Designing a nanobody against a WYL domain-containing protein

The target is a WYL domain-containing protein from Bacillota, possibly a single domain of it: MRIISKPIEMIAWFPTKNQPRPLRFRIQQPDESYQVVQVHRVQEVRKERLAGIDSFVFRCESEIDNQLQLYELKYLIRECRWLLYKM

The starting nanobody, numbered sequentially along its chain rather than by an antibody scheme: DVQLVESGGGLVQAGGSLGLSCAASGTFYKYSVMGWYRQAPGKQREMVATSEWNGLINYADSAKGRFTISRDNAKNTVYLQMNSLKPEDTAVYYCNYEAISSRAGVFDYWGQGTQVTVSS

Every structure here, and everything concluded about binding, comes from computational prediction rather than measurement.

We begin with L56R. The binder's Leu56, in CDR2, packs against target Val42, Glu44 and Val45. The binder with L56R is predicted to fall far short of the starting design, and no reliable bound arrangement emerges. Arginine might seem a partner for Glu44, but a long, charged side chain probably suits the two valines poorly. Leucine stays.

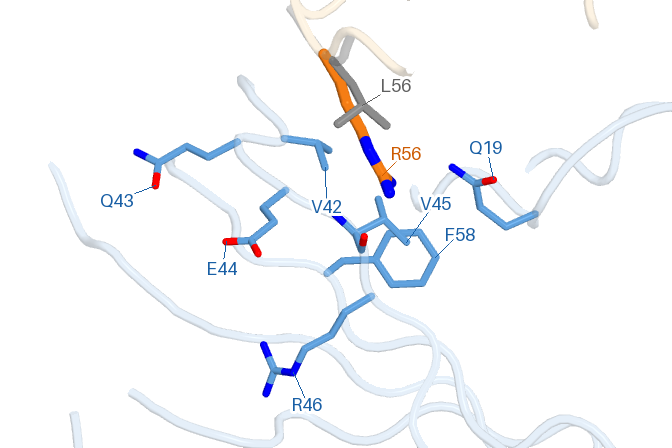
L56R overlaid on the earlier pose near target Val42, Glu44 and Val45, with the old side chain gray, the new one orange and target residues blue. Dashes in these pictures mark polar contacts in a single prediction; only those that persist from model to model count as bonds in the text.

Next is N54D, also in CDR2. Asn54 rests against target Val42 and shares a backbone hydrogen bond with it. Compared with the starting design, this variant's predicted binding is judged better. Asp54 hydrogen-bonds to the Val42 backbone, packs against target Arg41 and forms a salt bridge with target Arg21, while the binder's Thr50 gains a hydrogen bond to target Asn18. Adding negative charge beside an arginine, with almost no change in shape, is the likely benefit. This variant becomes the current lead.

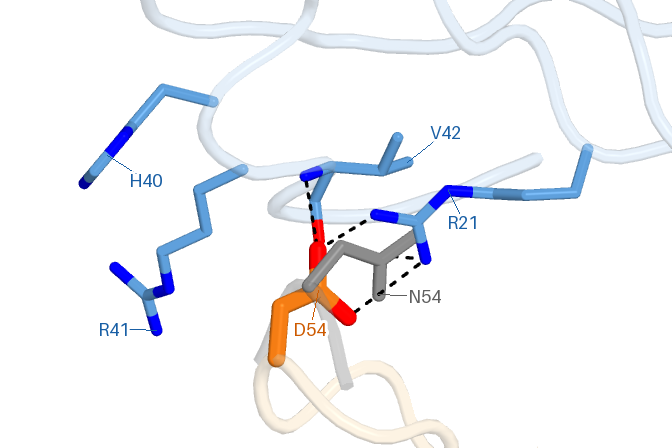
N54D beside target Arg21, Arg41 and Val42.

N58Q lengthens a CDR2 amide that only grazes target Asn18, Gln19 and Val45. Predicted affinity turns out essentially unchanged. Glutamine brushes the same three residues, so its extra reach seems to buy nothing here, and Asn58 is retained.

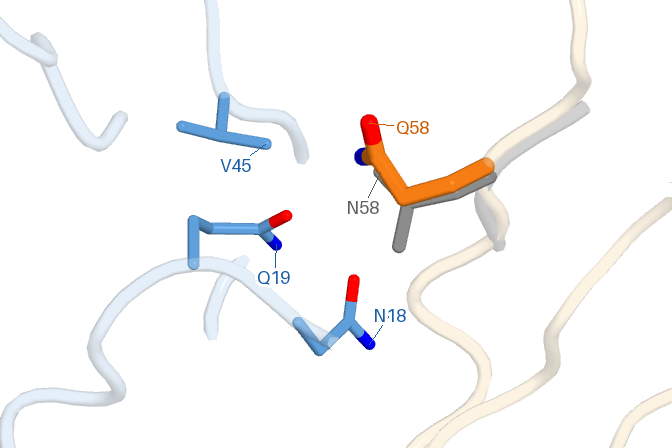
N58Q near target Asn18, Gln19 and Val45.

D108G removes a CDR3 side chain that forms a salt bridge with target Lys17. In this mutant, modelled binding is greatly diminished, and the complex cannot be placed with confidence. Glycine offers the lysine no countercharge and may also loosen the loop; either could explain the loss. Asp108 stays.

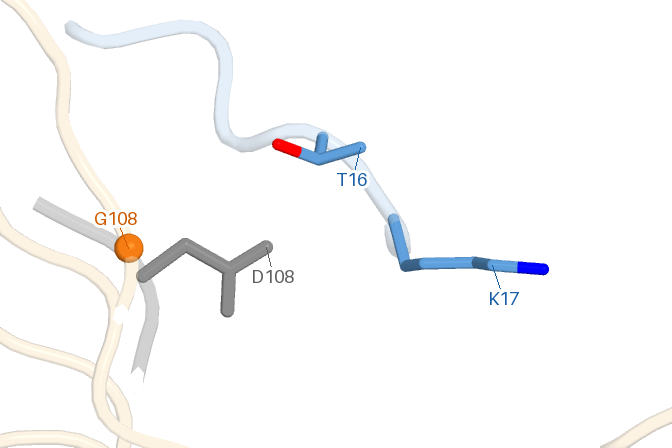
D108G near target Thr16 and Lys17.

I100K puts a charged residue in CDR3 where Ile100 packs against target Trp13. The prediction is an improvement on the current lead. Lys100 keeps the Trp13 contact and also reaches target Leu23. Lysine's long hydrocarbon stem can pack against nonpolar groups while its charged tip stays in water or favors an aromatic face, which may be the advantage. The change is carried forward with N54D.

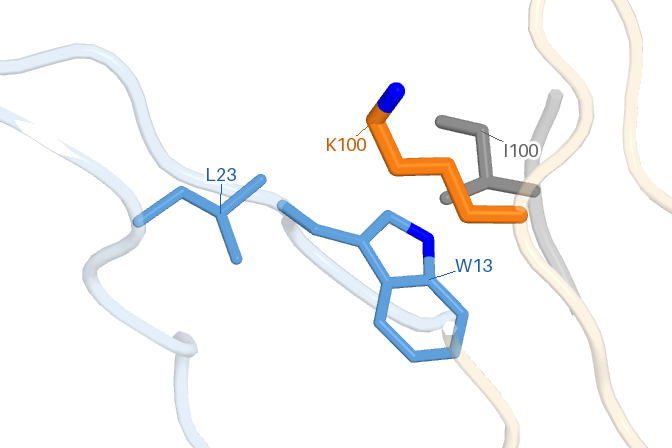
I100K beside target Trp13 and Leu23.

E52D shortens the CDR2 acid that forms a salt bridge with target Arg21. As far as predicted binding goes, E52D is beneficial. Asp52 keeps the bridge, and two other binder residues gain contacts: Tyr31 with target Trp13, and Leu56 with Arg21. The shorter acid plausibly lets the surfaces settle closer together. The current lead now carries N54D, I100K and E52D.

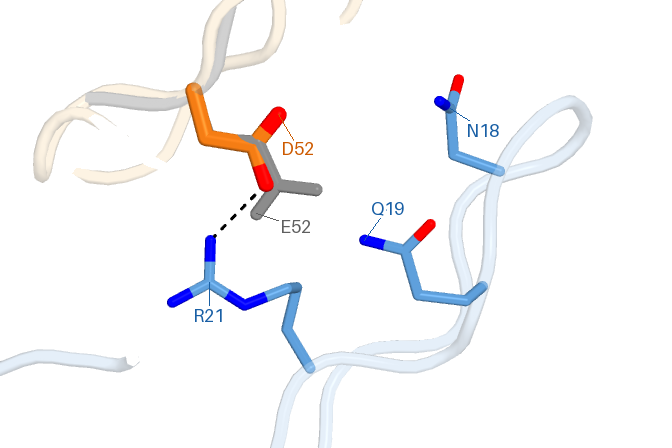
E52D near target Asn18, Gln19 and Arg21.

L56K returns to Leu56, which now packs against target Arg21 as well as Val42, Glu44 and Val45. The binder with L56K is expected to underperform the current lead badly, and it finds no dependable pose. As with arginine, a positive charge seems unwelcome between the valines and Arg21, despite the nearby glutamate. The change is dropped.

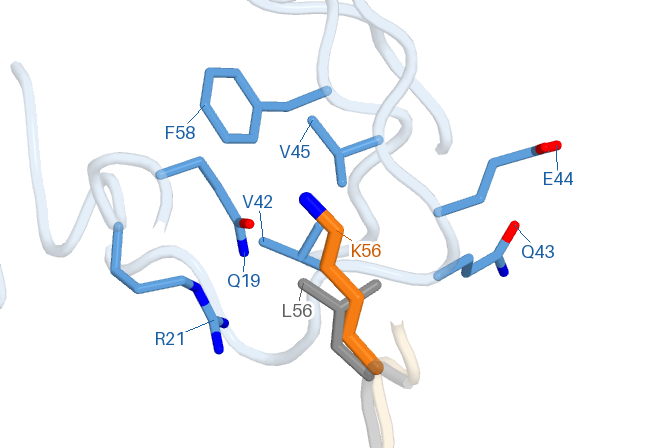
L56K overlaid on the earlier pose near target Arg21, Val42, Glu44 and Val45.

E98Y alters a busy CDR3 residue. Glu98 packs against target Trp13, Pro15 and Thr16, hydrogen-bonds to both the backbone and side chain of Thr16, and forms a salt bridge with Lys17. This variant's computed binding is judged far worse than the current lead's, with no trustworthy model of the complex. A bulky, neutral ring probably cannot reproduce the carboxylate's network of polar bonds. Glu98 stays.

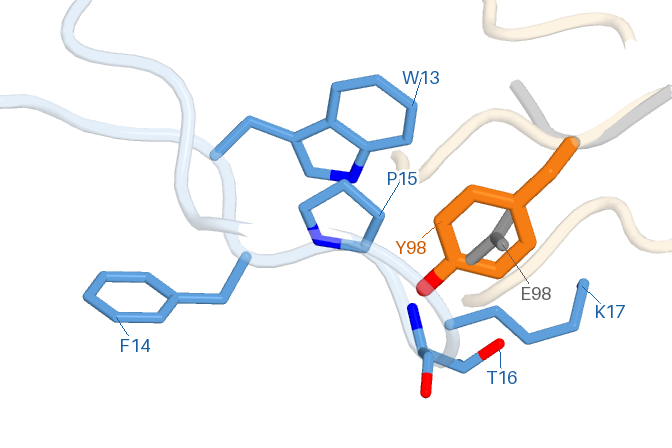
E98Y overlaid on the earlier pose near target Trp13, Pro15, Thr16 and Lys17.

D52N swaps Asp52, a salt-bridge partner of target Arg21, for its neutral amide. Predicted affinity turns out much lower, and the binding arrangement becomes uncertain. Both acids support the bridge, whereas asparagine has aspartate's size without its charge. Charge therefore looks like the first requirement here, with length a refinement. Asp52 is kept.

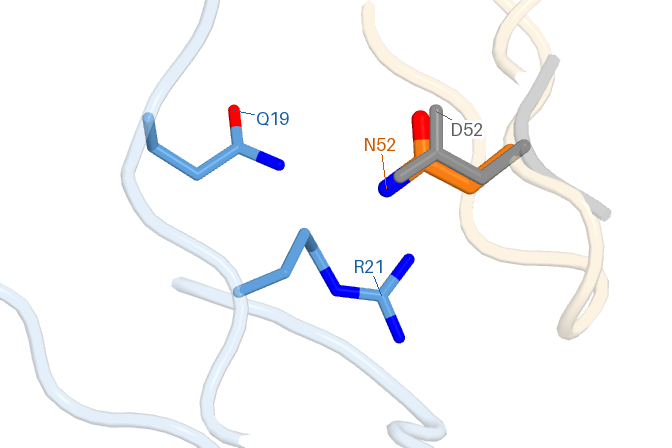
D52N overlaid on the earlier pose near target Gln19 and Arg21.

T50V replaces the hydroxyl of Thr50 with a methyl group, at a CDR2 position that hydrogen-bonds to target Asn18. Modelled binding of this mutant is sharply diminished. Valine makes only glancing contact with Asn18, and the binder's Tyr31 loses its packing on target Trp13. Since the two side chains are so alike in shape, the missing hydrogen bond is the likely cause. Threonine remains.

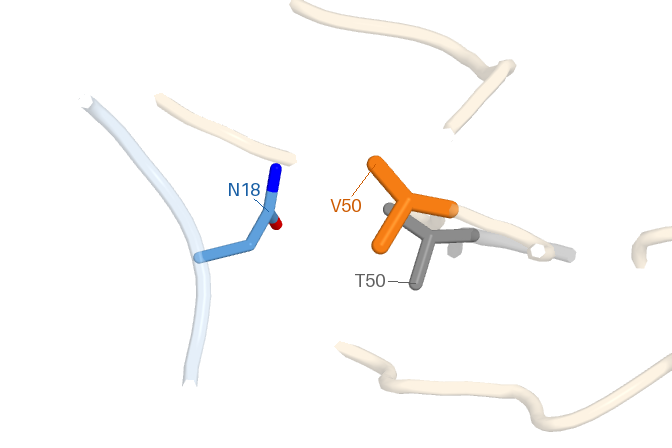
T50V beside target Asn18.

N58A trims Asn58, which in the current lead now hydrogen-bonds to target Gln19. The prediction is a large step back. Alanine holds no consistent contact with the target, and the binder's Leu56 loses its packing on target Val42. A once peripheral amide seems to have become a support for this part of CDR2, so it is kept.

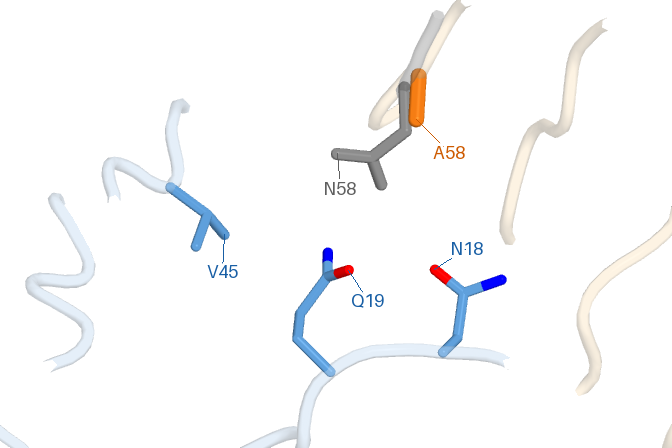
N58A near target Asn18, Gln19 and Val45.

Y31R changes a CDR1 tyrosine that packs against target Trp13 and Leu23. For predicted binding, Y31R is strongly detrimental. Arg31 merely skims Leu23. The binder's Asn58 gains a hydrogen bond to target Asn18, but its Asp54 loses the bond to the target's Val42 backbone and its Leu56 loses contact with target Arg21. The flat ring probably covers this nonpolar patch in a way that also steadies CDR2. Tyr31 stays.

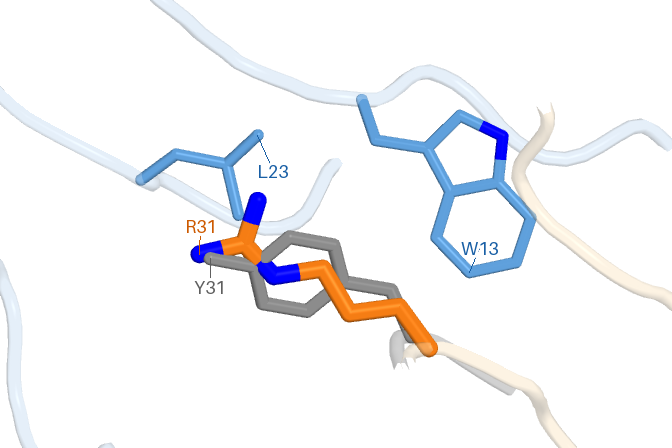
Y31R beside target Trp13 and Leu23.

K100F places an aromatic ring where Lys100 packs against target Trp13 and Leu23. The binder with K100F is predicted to trail the current lead by a wide margin. Phenylalanine touches both residues, and the binder's Asn58 gains a bond to target Asn18, but the binder's Trp53 loses its packing on Leu23. The ring may crowd that neighbor, or lysine's charge may be missed. Lysine is retained.

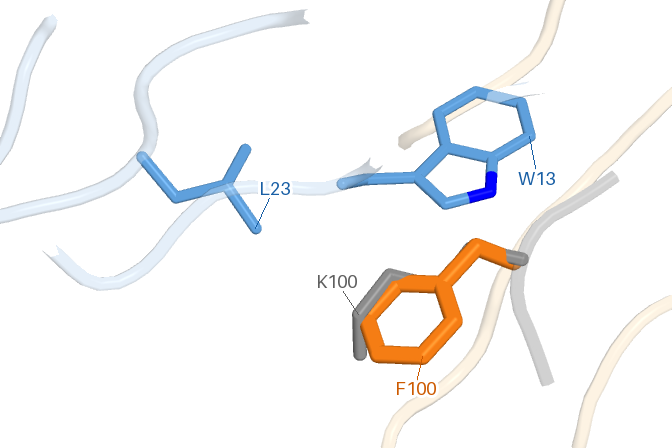
K100F beside target Trp13 and Leu23.

L56M offers a flexible, uncharged side chain where Leu56 lies against target Arg21, Val42, Glu44 and Val45. Its computed binding is judged worse than the current lead's, though the drop is smaller than with either basic residue. Methionine keeps all four contacts, but the binder's Asn58 loses its hydrogen bond to target Gln19. Nonpolar character seems to preserve the pose, while leucine's compact, branched shape probably fits best. Leu56 stays.

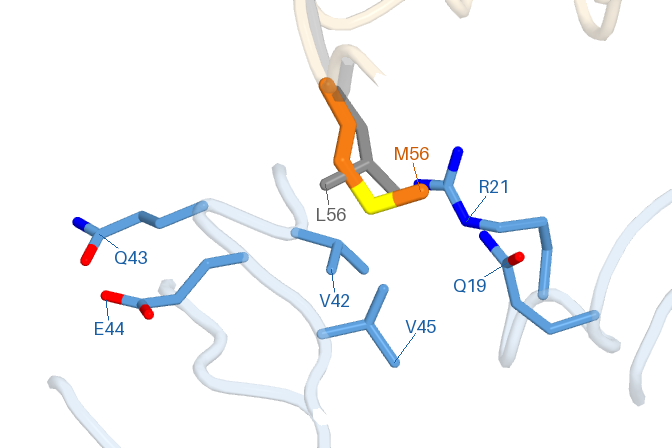
L56M near target Arg21, Val42, Glu44 and Val45.

N58Q is now tried in the current lead, where Asn58 hydrogen-bonds to target Gln19. Predicted affinity this time turns out far lower. Gln58 bonds to both Asn18 and Gln19 on the target and packs against Gln19, yet the binder's Trp53 loses contact with target Leu23. The local contacts do not explain the drop; perhaps the longer amide shifts a fit that has become less forgiving. A change that is neutral in one background can be costly in another, and Asn58 is kept.

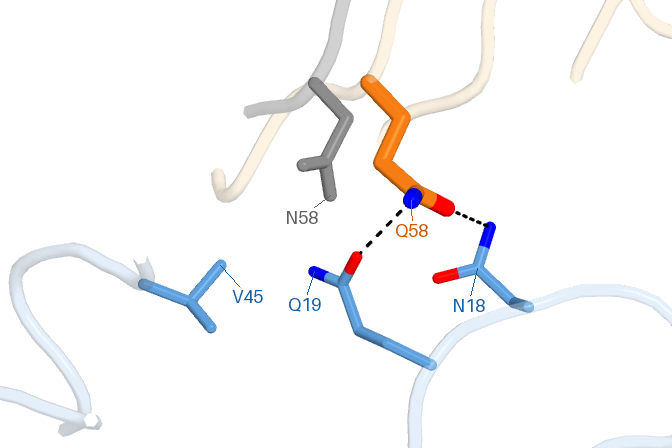
N58Q in the current lead, near target Asn18, Gln19 and Val45.

D54N restores the original asparagine where Asp54 forms a salt bridge with target Arg21 and hydrogen-bonds to the Val42 backbone. Modelled binding of this mutant is severely diminished, and no convincing complex is found. Both directions of this swap thus favor the acid, suggesting that Arg21 is best met by two carboxylates. Asp54 stays.

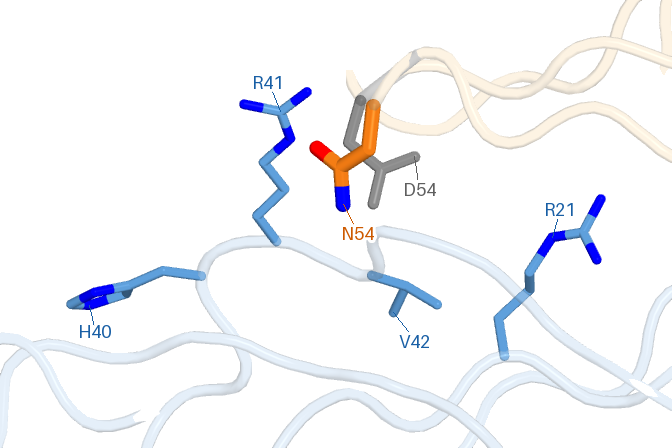
D54N near target Arg21, Arg41 and Val42.

K100L substitutes a branched, nonpolar residue for the lysine lying against target Trp13 and Leu23. The prediction is a major regression from the current lead. Leu100 touches only Trp13, as isoleucine did, and the binder's Trp53 also loses contact with Leu23. Leucine lacks both lysine's reach and its charge, and either may matter. The change is set aside.

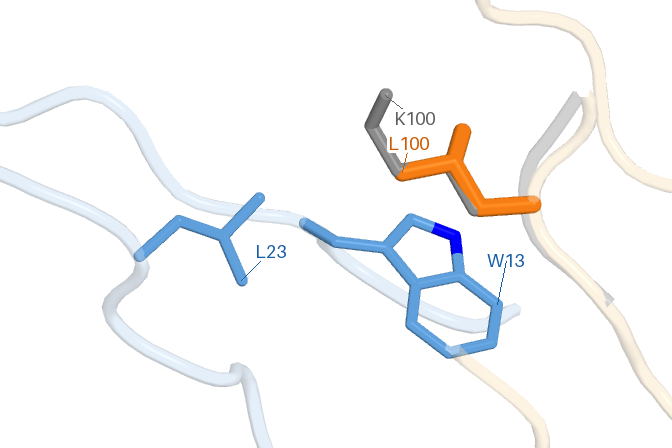
K100L beside target Trp13 and Leu23.

K100M keeps a long, unbranched side chain at the same contact with target Trp13 and Leu23, but removes the charge. As far as computed binding goes, K100M is highly detrimental. Met100 packs only against Trp13. Lysine is favored over all four nonpolar residues seen here, including phenylalanine, which reaches Leu23. Its charged tip therefore probably contributes, although no salt bridge appears to account for it. Lys100 remains.

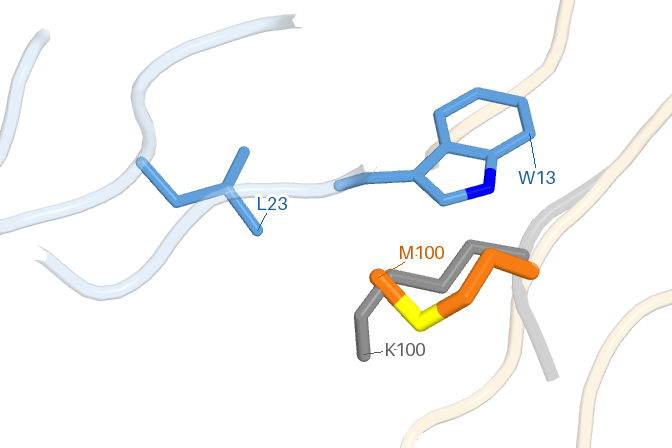
K100M beside target Trp13 and Leu23.

E98S puts a small hydroxyl side chain in place of the glutamate that engages target Trp13, Pro15, Thr16 and Lys17. The binder with E98S is predicted to perform far below the current lead, with no well-defined pose. Serine and tyrosine differ greatly in size, but both lack a negative charge, pointing to the carboxylate as the likely need. Glu98 is kept.

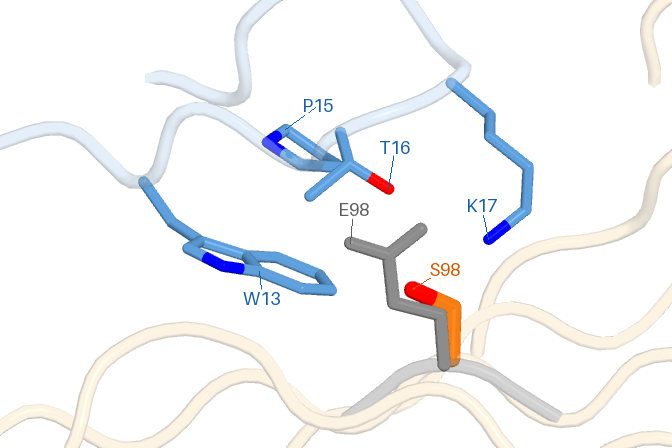
E98S overlaid on the earlier pose near target Trp13, Pro15, Thr16 and Lys17.

The best design overall carries E52D, N54D and I100K. It is predicted to bind far better than the starting nanobody, and its interface is modelled with confidence.

Its sequence is: DVQLVESGGGLVQAGGSLGLSCAASGTFYKYSVMGWYRQAPGKQREMVATSDWDGLINYADSAKGRFTISRDNAKNTVYLQMNSLKPEDTAVYYCNYEAKSSRAGVFDYWGQGTQVTVSS

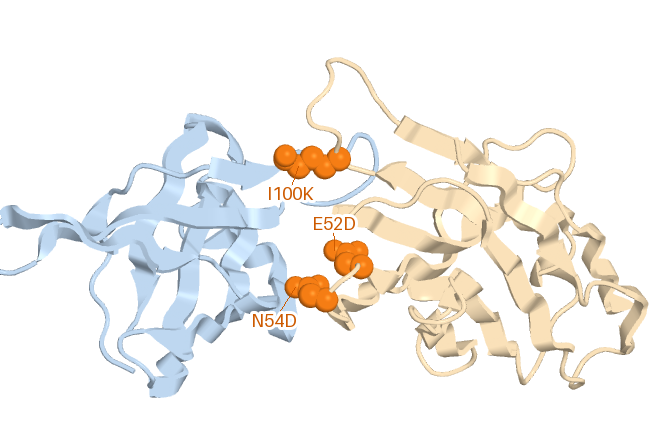
The whole final complex, with the target pale blue, the binder pale orange and the side chains that differ from the start shown as orange spheres.

For this target, the predictions favor acids around two basic residues. Target Arg21 is best met by aspartates at binder positions 52 and 54, and target Lys17 by Glu98 and Asp108, with Glu98 also bonding to target Thr16. The binder's Tyr37, Asn96 and Trp110 contact Lys17 too, but are untested.

The nonpolar patch at target Trp13 and Leu23 favors tyrosine at binder position 31 and lysine at 100, alongside the unvaried Val33 and Trp53. The strand bearing target Val42 and Val45 favors leucine at binder position 56. Short polar side chains, the binder's Thr50 and Asn58, suit target Asn18 and Gln19.

The predictions argue against neutralizing any of the four acids, placing a positive charge at 31 or 56, making 50 or 100 nonpolar, and shortening or lengthening Asn58 once it bonds to the target.